# An antibody Fv against a Pseudomonas carrier domain

The surface this antibody covers is a mix of helix and loop, where exposed isoleucines and leucines lie beside a run of acidic side chains. It belongs to a carrier domain-containing protein from Pseudomonas.

Target sequence: MSNTDRLIKVFSTTVGRELNREELTGGNLISSLGLNSIDALQLLIQVETEFGFNIEDEELSIDLVDSLERLETFVAGKQPVRTA

Starting Fv: VH: QVQLVQSGAEVKKPGASVKVSCKAFGKSFTYNPIHWVRQAPGQGLEWVGWILPDDGMTNYAQKFQGRVTMTRDTSISTAYMELSRLRSDDTAVYYCARLKLGRKFKAIWGQGTMVTVSS VL: DIQMTQSPSSVSASVGDRVTIACRASESIGNSLNWYQQRPGKAPQLLIYAASNLQSGVPSRFSGSGSGTDFTLTINSLQPEDFATYYCQQSDILTTTFGGGTKLEIK

Folding the sequences together gives this model.
Amino acid sequence: MSNTDRLIKVFSTTVGRELNREELTGGNLISSLGLNSIDALQLLIQVETEFGFNIEDEELSIDLVDSLERLETFVAGKQPVRTA
Amino acid sequence: QVQLVQSGAEVKKPGASVKVSCKAFGKSFTYNPIHWVRQAPGQGLEWVGWILPDDGMTNYAQKFQGRVTMTRDTSISTAYMELSRLRSDDTAVYYCARLKLGRKFKAIWGQGTMVTVSS
Amino acid sequence: DIQMTQSPSSVSASVGDRVTIACRASESIGNSLNWYQQRPGKAPQLLIYAASNLQSGVPSRFSGSGSGTDFTLTINSLQPEDFATYYCQQSDILTTTFGGGTKLEIK
């Protein structure tokens, strides 16, 4: 599964229905998906779990979940360089 | 990194209200819920509720619905818990705590505030 | 609301003993269960998070196990400083609930 597919799964779980890539294209996801601030924190927690890294207190921002592209970039920056 | 410092002890009569403060020092006040937990003398820990400082969203334990109000002032990194219509069984130490959920759970507790309710 | 049932409510044990404390949730909570130690007059201190992960600085004689509804805190080779009350806590983004506590008394 790509990072994008894994993130779509995380969003779908949080919203309680299957989402497609087109629904997550662009920005303003908090507004367009009807998320409150606790939903945004829950998303970030689920991203930690799905990808196996920690989001540091200094990195916490609900803006990270407001754009799929921004979150993809953040996740890519947290992953180690592929060695095999 | 995060330290929580609470207001001093309070003595109240039945029927009054009390407001306890919890000041956070360090980073990340806005995006982490502040929980309130109380402990009556010789008794266990009892969750009262939480507030998310970002937007002031709250969730209260059912037992405290209608008597507790949690607020915050983000400009001074301070959360507040107000408990109204006090009765003698509200006598307890009231703790604030930052309980960060996630892969690596973190728990930072304030020192506690003794609230005594007596006639 | 999730109910957390902790047992026993108190236990007396000797230095060197193995002590086991149980916590049961009224519904499955996965591994979202923490253990705290509280010494008299002090705020609780985290021992174990996510059922089995030892908090930094906690001695290796402490361990946690379980998932779903049944959880266990184990202290291997009890030490005098382990005299305290122990609480389990269900952690969830919406609510949290503590067990009733287990007071550990050293014989």
């Amino acid at each position: 599964m790509s990072n994008t597919d894994r993130l779509i799964k995380v969003f779908s779980t949080t919203v309680g229905r299957e989402l497609n890539r087109e629904e997550l294209t662009g920005g303003n996801l908090i507004s367009s998906l009807g998320l409150n601030s606790i939903d945004a924190l829950q998303l970030l927690i689920q991203v930690e779990t799905e990808f196996g890294f920690n989001i540091e207190d200094e990195e916490l921002s609900i803006d990270l979940v407001d754009s799929l592209e921004r979150l993809e970039t953040f996740v890519a920056g947290k992953q180690p360089v592929r060695t095999a | 990194q995060v330290q929580l410092v609470q207001s001093g002890a309070e003595v109240k009569k039945p029927g009054a209200s009390v407001k306890v403060s919890c000041k956070a020092f360090g980073k990340s006040f806005t995006y982490n819920p502040i929980h309130w937990v109380r402990q009556a003398p010789g008794q266990g820990l009892e969750w009262v509720g939480w507030i998310l400082p970002d937007d002031g969203m709250t969730n209260y334990a059912q037992k405290f619905q209608g008597r507790v109000t949690m607020t915050r002032d983000t400009s001074i990194s301070t959360a507040y818990m107000e408990l109204s219509r006090l009765r003698s069984d509200d006598t307890a130490v009231y703790y604030c705590a930052r309980l960060k959920l996630g892969r690596k759970f973190k728990a930072i507790w304030g020192q506690g505030t003794m609230v005594t309710v007596s006639s | 609301d999730i109910q957390m049932t902790q047992s026993p409510s108190s236990v007396s044990a000797s230095v060197g003993d193995r002590v086991t404390i149980a916590c049961r949730a009224s519904e499955s909570i996965g591994n979202s269960l923490n253990w705290y130690q509280q010494r008299p007059g002090k705020a609780p201190q985290l021992l174990i998070y996510a059922a089995s992960n030892l908090q930094s600085g906690v001695p290796s004689r402490f361990s946690g196990s379980g998932s779903g509804t049944d959880f266990t805190l184990t202290i291997n080779s009890l030490q005098p400083e382990d005299f305290a009350t122990y609480y389990c806590q269900q952690s969830d983004i919406l609510t949290t609930t503590f067990g009733g506590g287990t007071k550990l008394e050293i014989k």

Every structure and every verdict on binding here comes from computation, not measurement. Residues are numbered sequentially along each chain, not by an antibody scheme. The variants form a ranked series, each step making one or more swaps in the incumbent, the best design so far.

## Heavy-chain CDR-H1

Step 1: what does heavy-chain Lys27→Arg do?

Prediction: The calculation has no real preference, so Lys27 stays. Lysine rests against target Glu58, while arginine, despite its equal charge, finds no lasting partner. That contact appears to count for little.

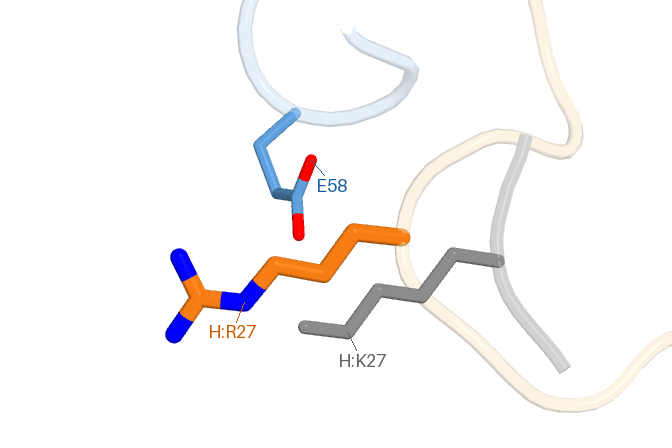
Heavy-chain Lys27→Arg beside target Glu58, with the old side chain gray, the new one orange and the target residue blue. Here and below, any dashes link polar atoms that lie close in one sampled model; the text goes by what most predictions agree on, which may be fewer bonds.

Step 2: how does heavy-chain Pro33→Gln fare?

Prediction: It comes out ahead and joins the incumbent. Proline grazes target Leu41, and glutamine grazes target Ile38. Elsewhere, heavy-chain Leu101 gains contact with target Ile45, while light-chain Ile93 loses target Leu41. The benefit may come from the loops settling differently, since glutamine's own contact explains little.

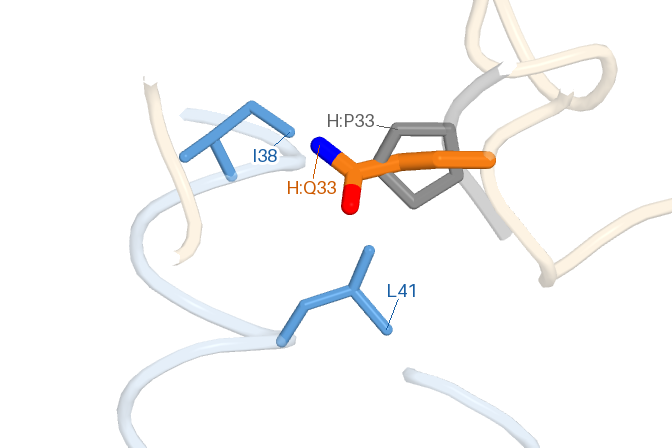
Heavy-chain Pro33→Gln with target Ile38 and Leu41.

## Around target Ser37, Ile38 and Asp57

Step 3: what follows from heavy-chain Asp55→His in CDR-H2?

Prediction: A large predicted loss, so Asp55 stays. Aspartate hydrogen-bonds to target Ser37, whereas the histidine variant cannot be placed reliably on the target. A compact carboxylate probably suits this serine better than a bulkier ring does.

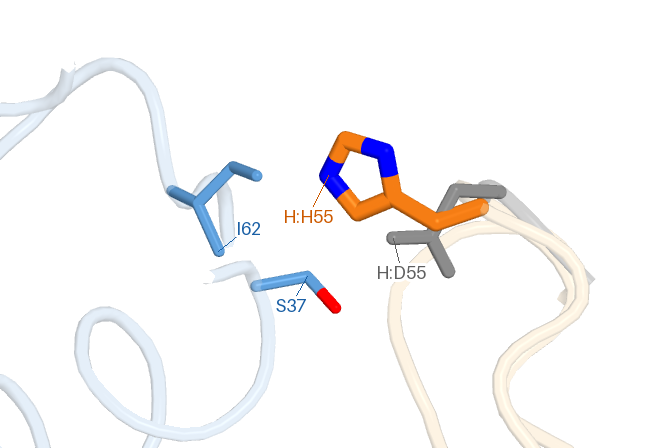
Heavy-chain Asp55→His laid onto the earlier design's pose, with target Ser37 and Ile62.

Step 4: what about heavy-chain Trp50→Val/Lys100→Ile?

Prediction: The pair is strongly disfavored and is dropped. In the incumbent, Trp50 of CDR-H2 lies against target Ile38, and Lys100 of CDR-H3 makes a salt bridge to target Asp57 and a hydrogen bond to the target's Ile55 backbone. The variant yields no dependable complex. Losing the broad ring, the charge or both could be responsible.

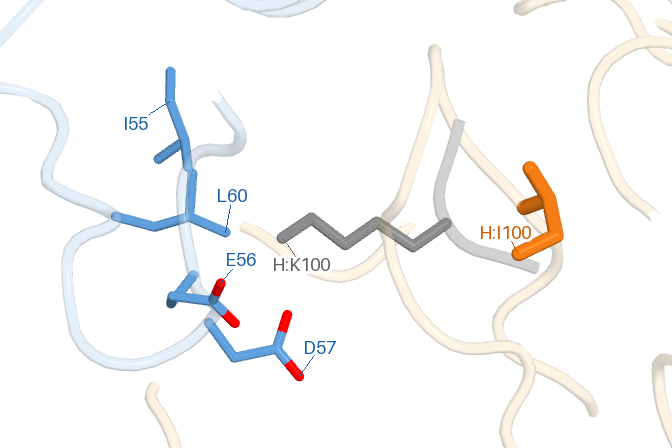
Heavy-chain Lys100→Ile with target Ile55, Glu56, Asp57 and Leu60.

Step 5: how does light-chain Ile93→Arg in CDR-L3 compare?

Prediction: It falls far behind, and isoleucine is kept. Ile93 makes a nonpolar contact with target Ile38; with arginine, the Fv's placement becomes uncertain. A long, charged side chain is plausibly hard to accommodate against this greasy helix face.

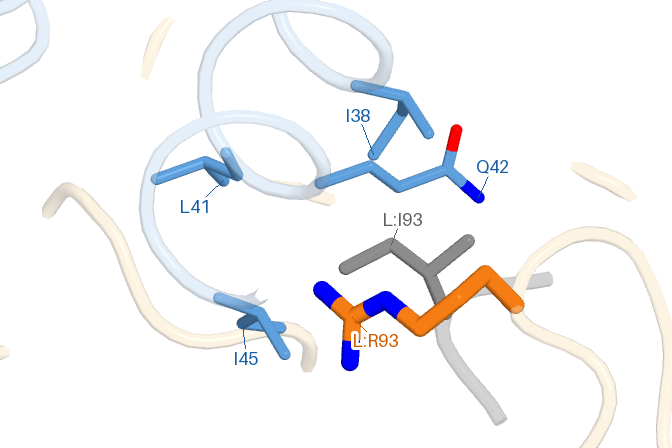
Light-chain Ile93→Arg with target Ile38, Leu41, Gln42 and Ile45.

Step 6: what happens with heavy-chain Asp54→Phe in CDR-H2?

Prediction: A large predicted gain makes this the incumbent. Aspartate only brushes target Ser37 and Ile62, whereas phenylalanine sits against both. The ring likely covers Ile62 without the cost of burying a charge. The gain comes even though heavy-chain Lys100 loses its hydrogen bond to the target's Ile55 backbone.

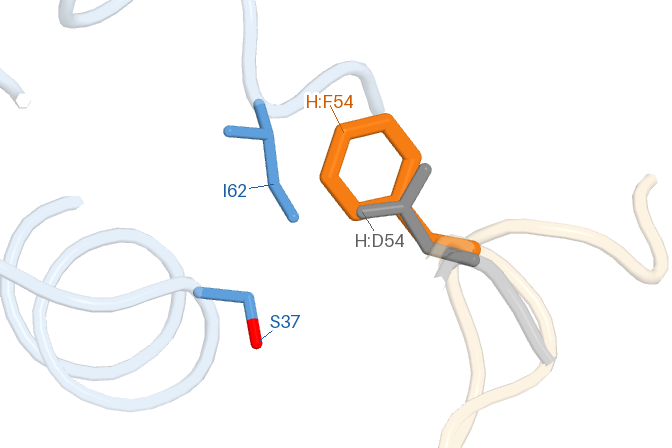
Heavy-chain Asp54→Phe with target Ser37 and Ile62.

## The target's acidic stretch, Glu56 to Glu58

Step 7: what does heavy-chain Ser28→Arg in CDR-H1 change?

Prediction: The two designs come out about level, and Ser28 remains. Serine touches target Asp57, and arginine reaches Glu58 as well, but forms a salt bridge with neither. Merely bringing positive charge near these acids seems insufficient.

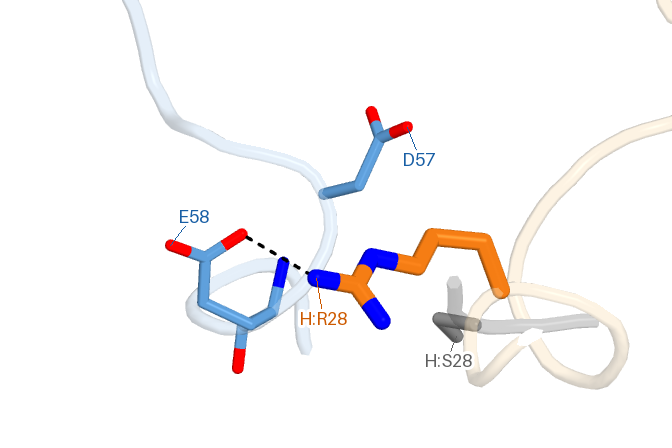
Heavy-chain Ser28→Arg with target Asp57 and Glu58.

Step 8: how does heavy-chain Ser28→Lys/Asp55→Ala perform?

Prediction: It is expected to hurt badly and is set aside. Ser28 meets target Asp57 and Asp55 bonds to target Ser37 in the incumbent, but the variant has no trustworthy arrangement to compare. Suspicion falls on alanine, whose side chain cannot hydrogen-bond, because position 28 tolerates arginine. Neither swap is tested alone, though.

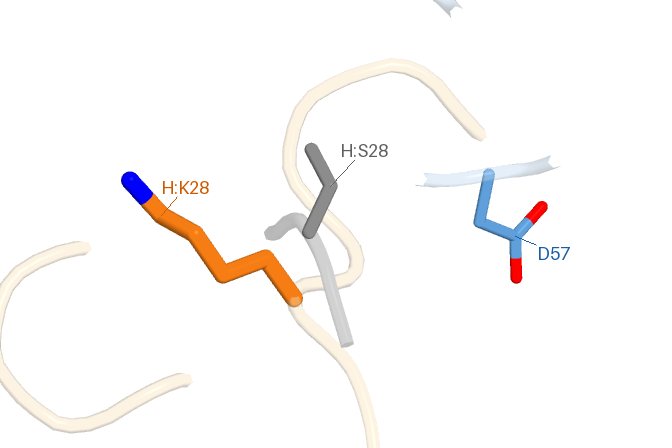
Heavy-chain Ser28→Lys with target Asp57.

Step 9: where does heavy-chain Lys27→His land?

Prediction: Roughly a tie, leaving the incumbent in place. Lys27 now touches target Asp57 and forms a salt bridge with Glu58. Histidine keeps only a simple contact with Glu58, suggesting that the bridge is worth little, as is common for ion pairs exposed to water.

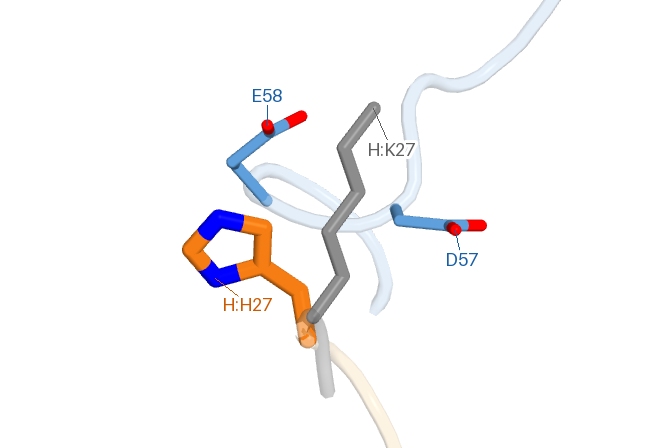
Heavy-chain Lys27→His with target Asp57 and Glu58.

Step 10: what comes of heavy-chain Lys106→Gln in CDR-H3?

Prediction: Little changes, and lysine stays. In this incumbent it only skims target Glu56 and Asp57, so there may be little to lose when glutamine makes no consistent contact.

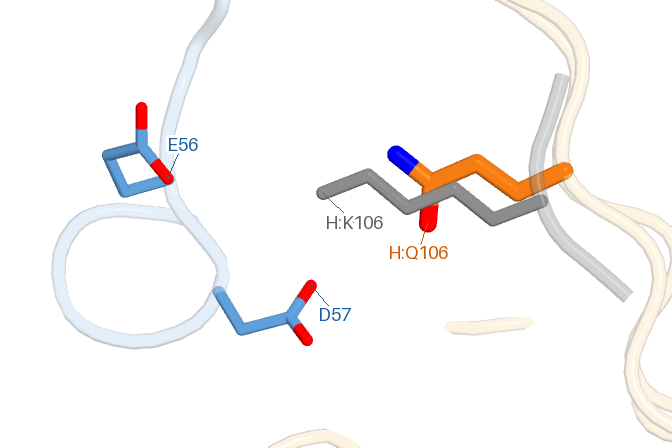
Heavy-chain Lys106→Gln with target Glu56 and Asp57.

## The heavy-chain loops from target Ile45 to Ile62

Step 11: what is the effect of heavy-chain Tyr31→Lys/Phe54→Gly?

Prediction: The calculation heavily disfavors it, and the incumbent stands. Tyr31 of CDR-H1 lies along target Leu60, Ser61 and Ile62, while Phe54 covers target Ser37 and Ile62. Without the rings, no convincing complex emerges. Uncovering Ile62 is a plausible cause, though the swaps' shares cannot be separated.

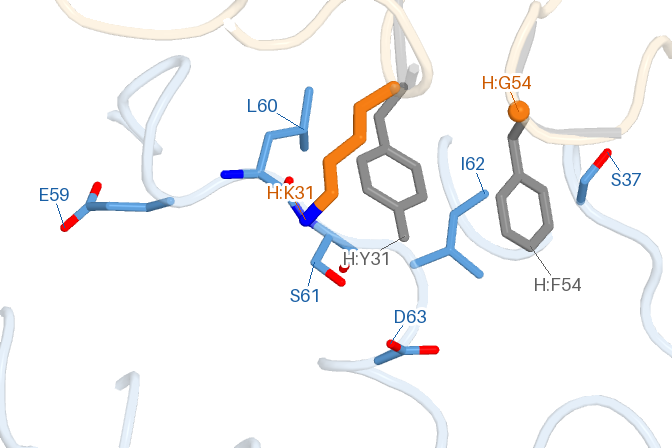
Heavy-chain Tyr31→Lys/Phe54→Gly laid onto the earlier design's pose, with target Ser37 and Glu59 through Asp63.

Step 12: how does heavy-chain Lys27→Asn/Leu101→Arg rank?

Prediction: It comes out behind and is not kept. Asn27 retains contact with target Asp57 but loses Glu58. In CDR-H3, Arg101 meets target Ile45 as leucine does, but Arg103 loses its backbone hydrogen bond to target Glu48. New contacts, from heavy-chain Lys104 to target Asn54 and light-chain Ile93 to target Leu41 and Gln42, do not compensate. Given the tolerance at position 27, a charge against Ile45 is the likelier, though unproven, problem.

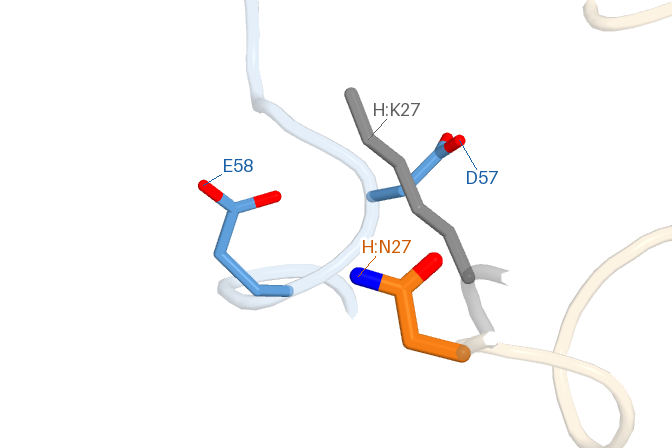
Heavy-chain Lys27→Asn with target Asp57 and Glu58.

Step 13: what about heavy-chain Tyr31→Gln/Asn32→His in CDR-H1?

Prediction: The pair is favored and is carried forward. Gln31 keeps tyrosine's contacts with target Leu60 and Ser61 and hydrogen-bonds to the Ile62 backbone. Where Asn32 hardly reaches target Leu60, His32 rests against Leu60 and Asp57 and bonds to the latter's backbone. These backbone bonds may explain the gain, which belongs to the swaps jointly.

Other heavy-chain contacts shift too. Leu52 reaches target Ile62, Phe54 reaches target Asp63, and Lys100 regains its bond to target Ile55. Lys27 loses its salt bridge, and Arg103 its packing against target Thr49 and Phe53.

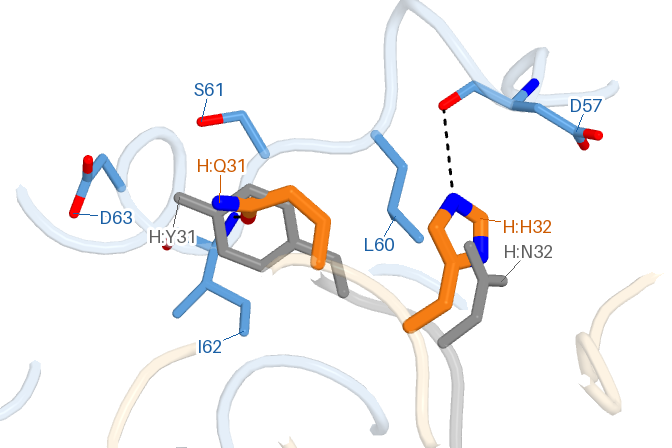
Heavy-chain Tyr31→Gln/Asn32→His with target Asp57, Leu60, Ser61, Ile62 and Asp63.

## Heavy-chain CDR-H2 and the base of CDR-H3

Step 14: what does heavy-chain Leu52→Asp do?

Prediction: The predicted loss is large, so Leu52 stays. Leucine nestles among target Ser37, Leu41 and Ile62, and the aspartate variant finds no reliable fit. A carboxylate would probably have to shed water here with no positive partner on the target.

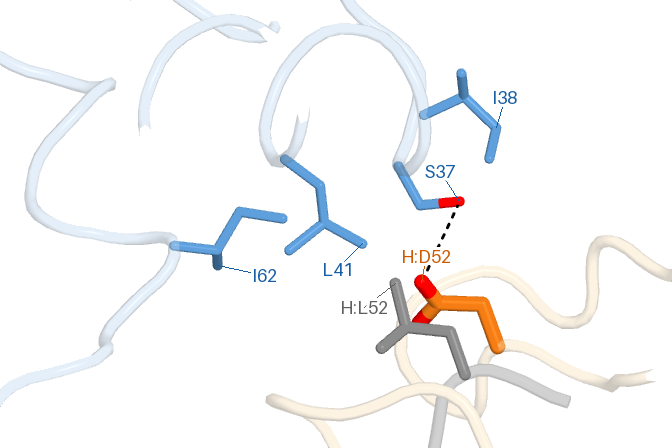
Heavy-chain Leu52→Asp with target Ser37, Ile38, Leu41 and Ile62.

Step 15: how does heavy-chain Asp55→Thr/Arg98→Lys fare?

Prediction: It trails by a wide margin and is dropped. Asp55 bonds to target Ser37, and Arg98 forms a salt bridge with target Asp57. Threonine can hydrogen-bond and lysine stays positive, yet the variant's position on the target is unresolved. Every variant replacing Asp55 fares poorly, which points to that swap but leaves lysine's effect unknown.

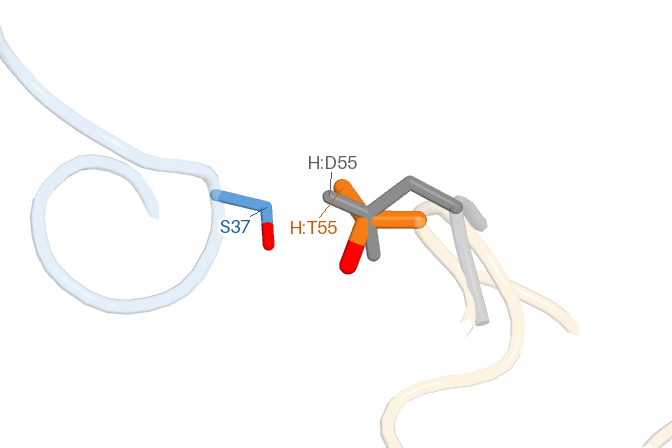
Heavy-chain Asp55→Thr laid onto the earlier design's pose, with target Ser37.

## The whole interface

The best design is the incumbent from step 13, which carries heavy-chain Tyr31→Gln/Asn32→His/Pro33→Gln/Asp54→Phe. It comes out far ahead of the start in the prediction, with a confidently modelled interface.

Final Fv: VH: QVQLVQSGAEVKKPGASVKVSCKAFGKSFTQHQIHWVRQAPGQGLEWVGWILPFDGMTNYAQKFQGRVTMTRDTSISTAYMELSRLRSDDTAVYYCARLKLGRKFKAIWGQGTMVTVSS VL: DIQMTQSPSSVSASVGDRVTIACRASESIGNSLNWYQQRPGKAPQLLIYAASNLQSGVPSRFSGSGSGTDFTLTINSLQPEDFATYYCQQSDILTTTFGGGTKLEIK

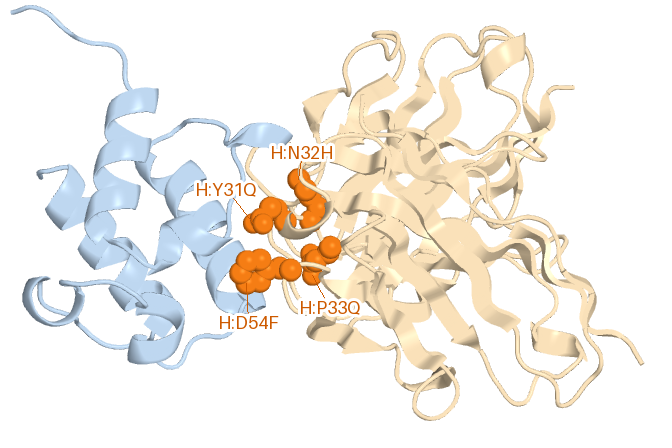
The whole final complex, with the target pale blue, the binder pale orange and side chains that differ from the start as orange spheres.

The predictions favor nonpolar cover for target Ile38, Leu41, Ile45 and Ile62. Single swaps support an aromatic ring at heavy-chain 54 and aliphatic side chains at heavy-chain 52 and light-chain 93. Heavy-chain Trp50 and Leu101 fit the pattern, though they are tested only in paired swaps. Charge against this patch is best avoided.

Among polar contacts, the predictions favor heavy-chain Asp55 facing target Ser37, Gln31 and His32 together bonding to the target's backbone, and glutamine over proline at heavy-chain 33. Heavy-chain Arg98 and Lys100 pair with target Asp57 and look worth keeping, although neither is tested alone. By contrast, the single swaps at heavy-chain 27, 28 and 106 make little computed difference, whether they add, keep or remove positive charge.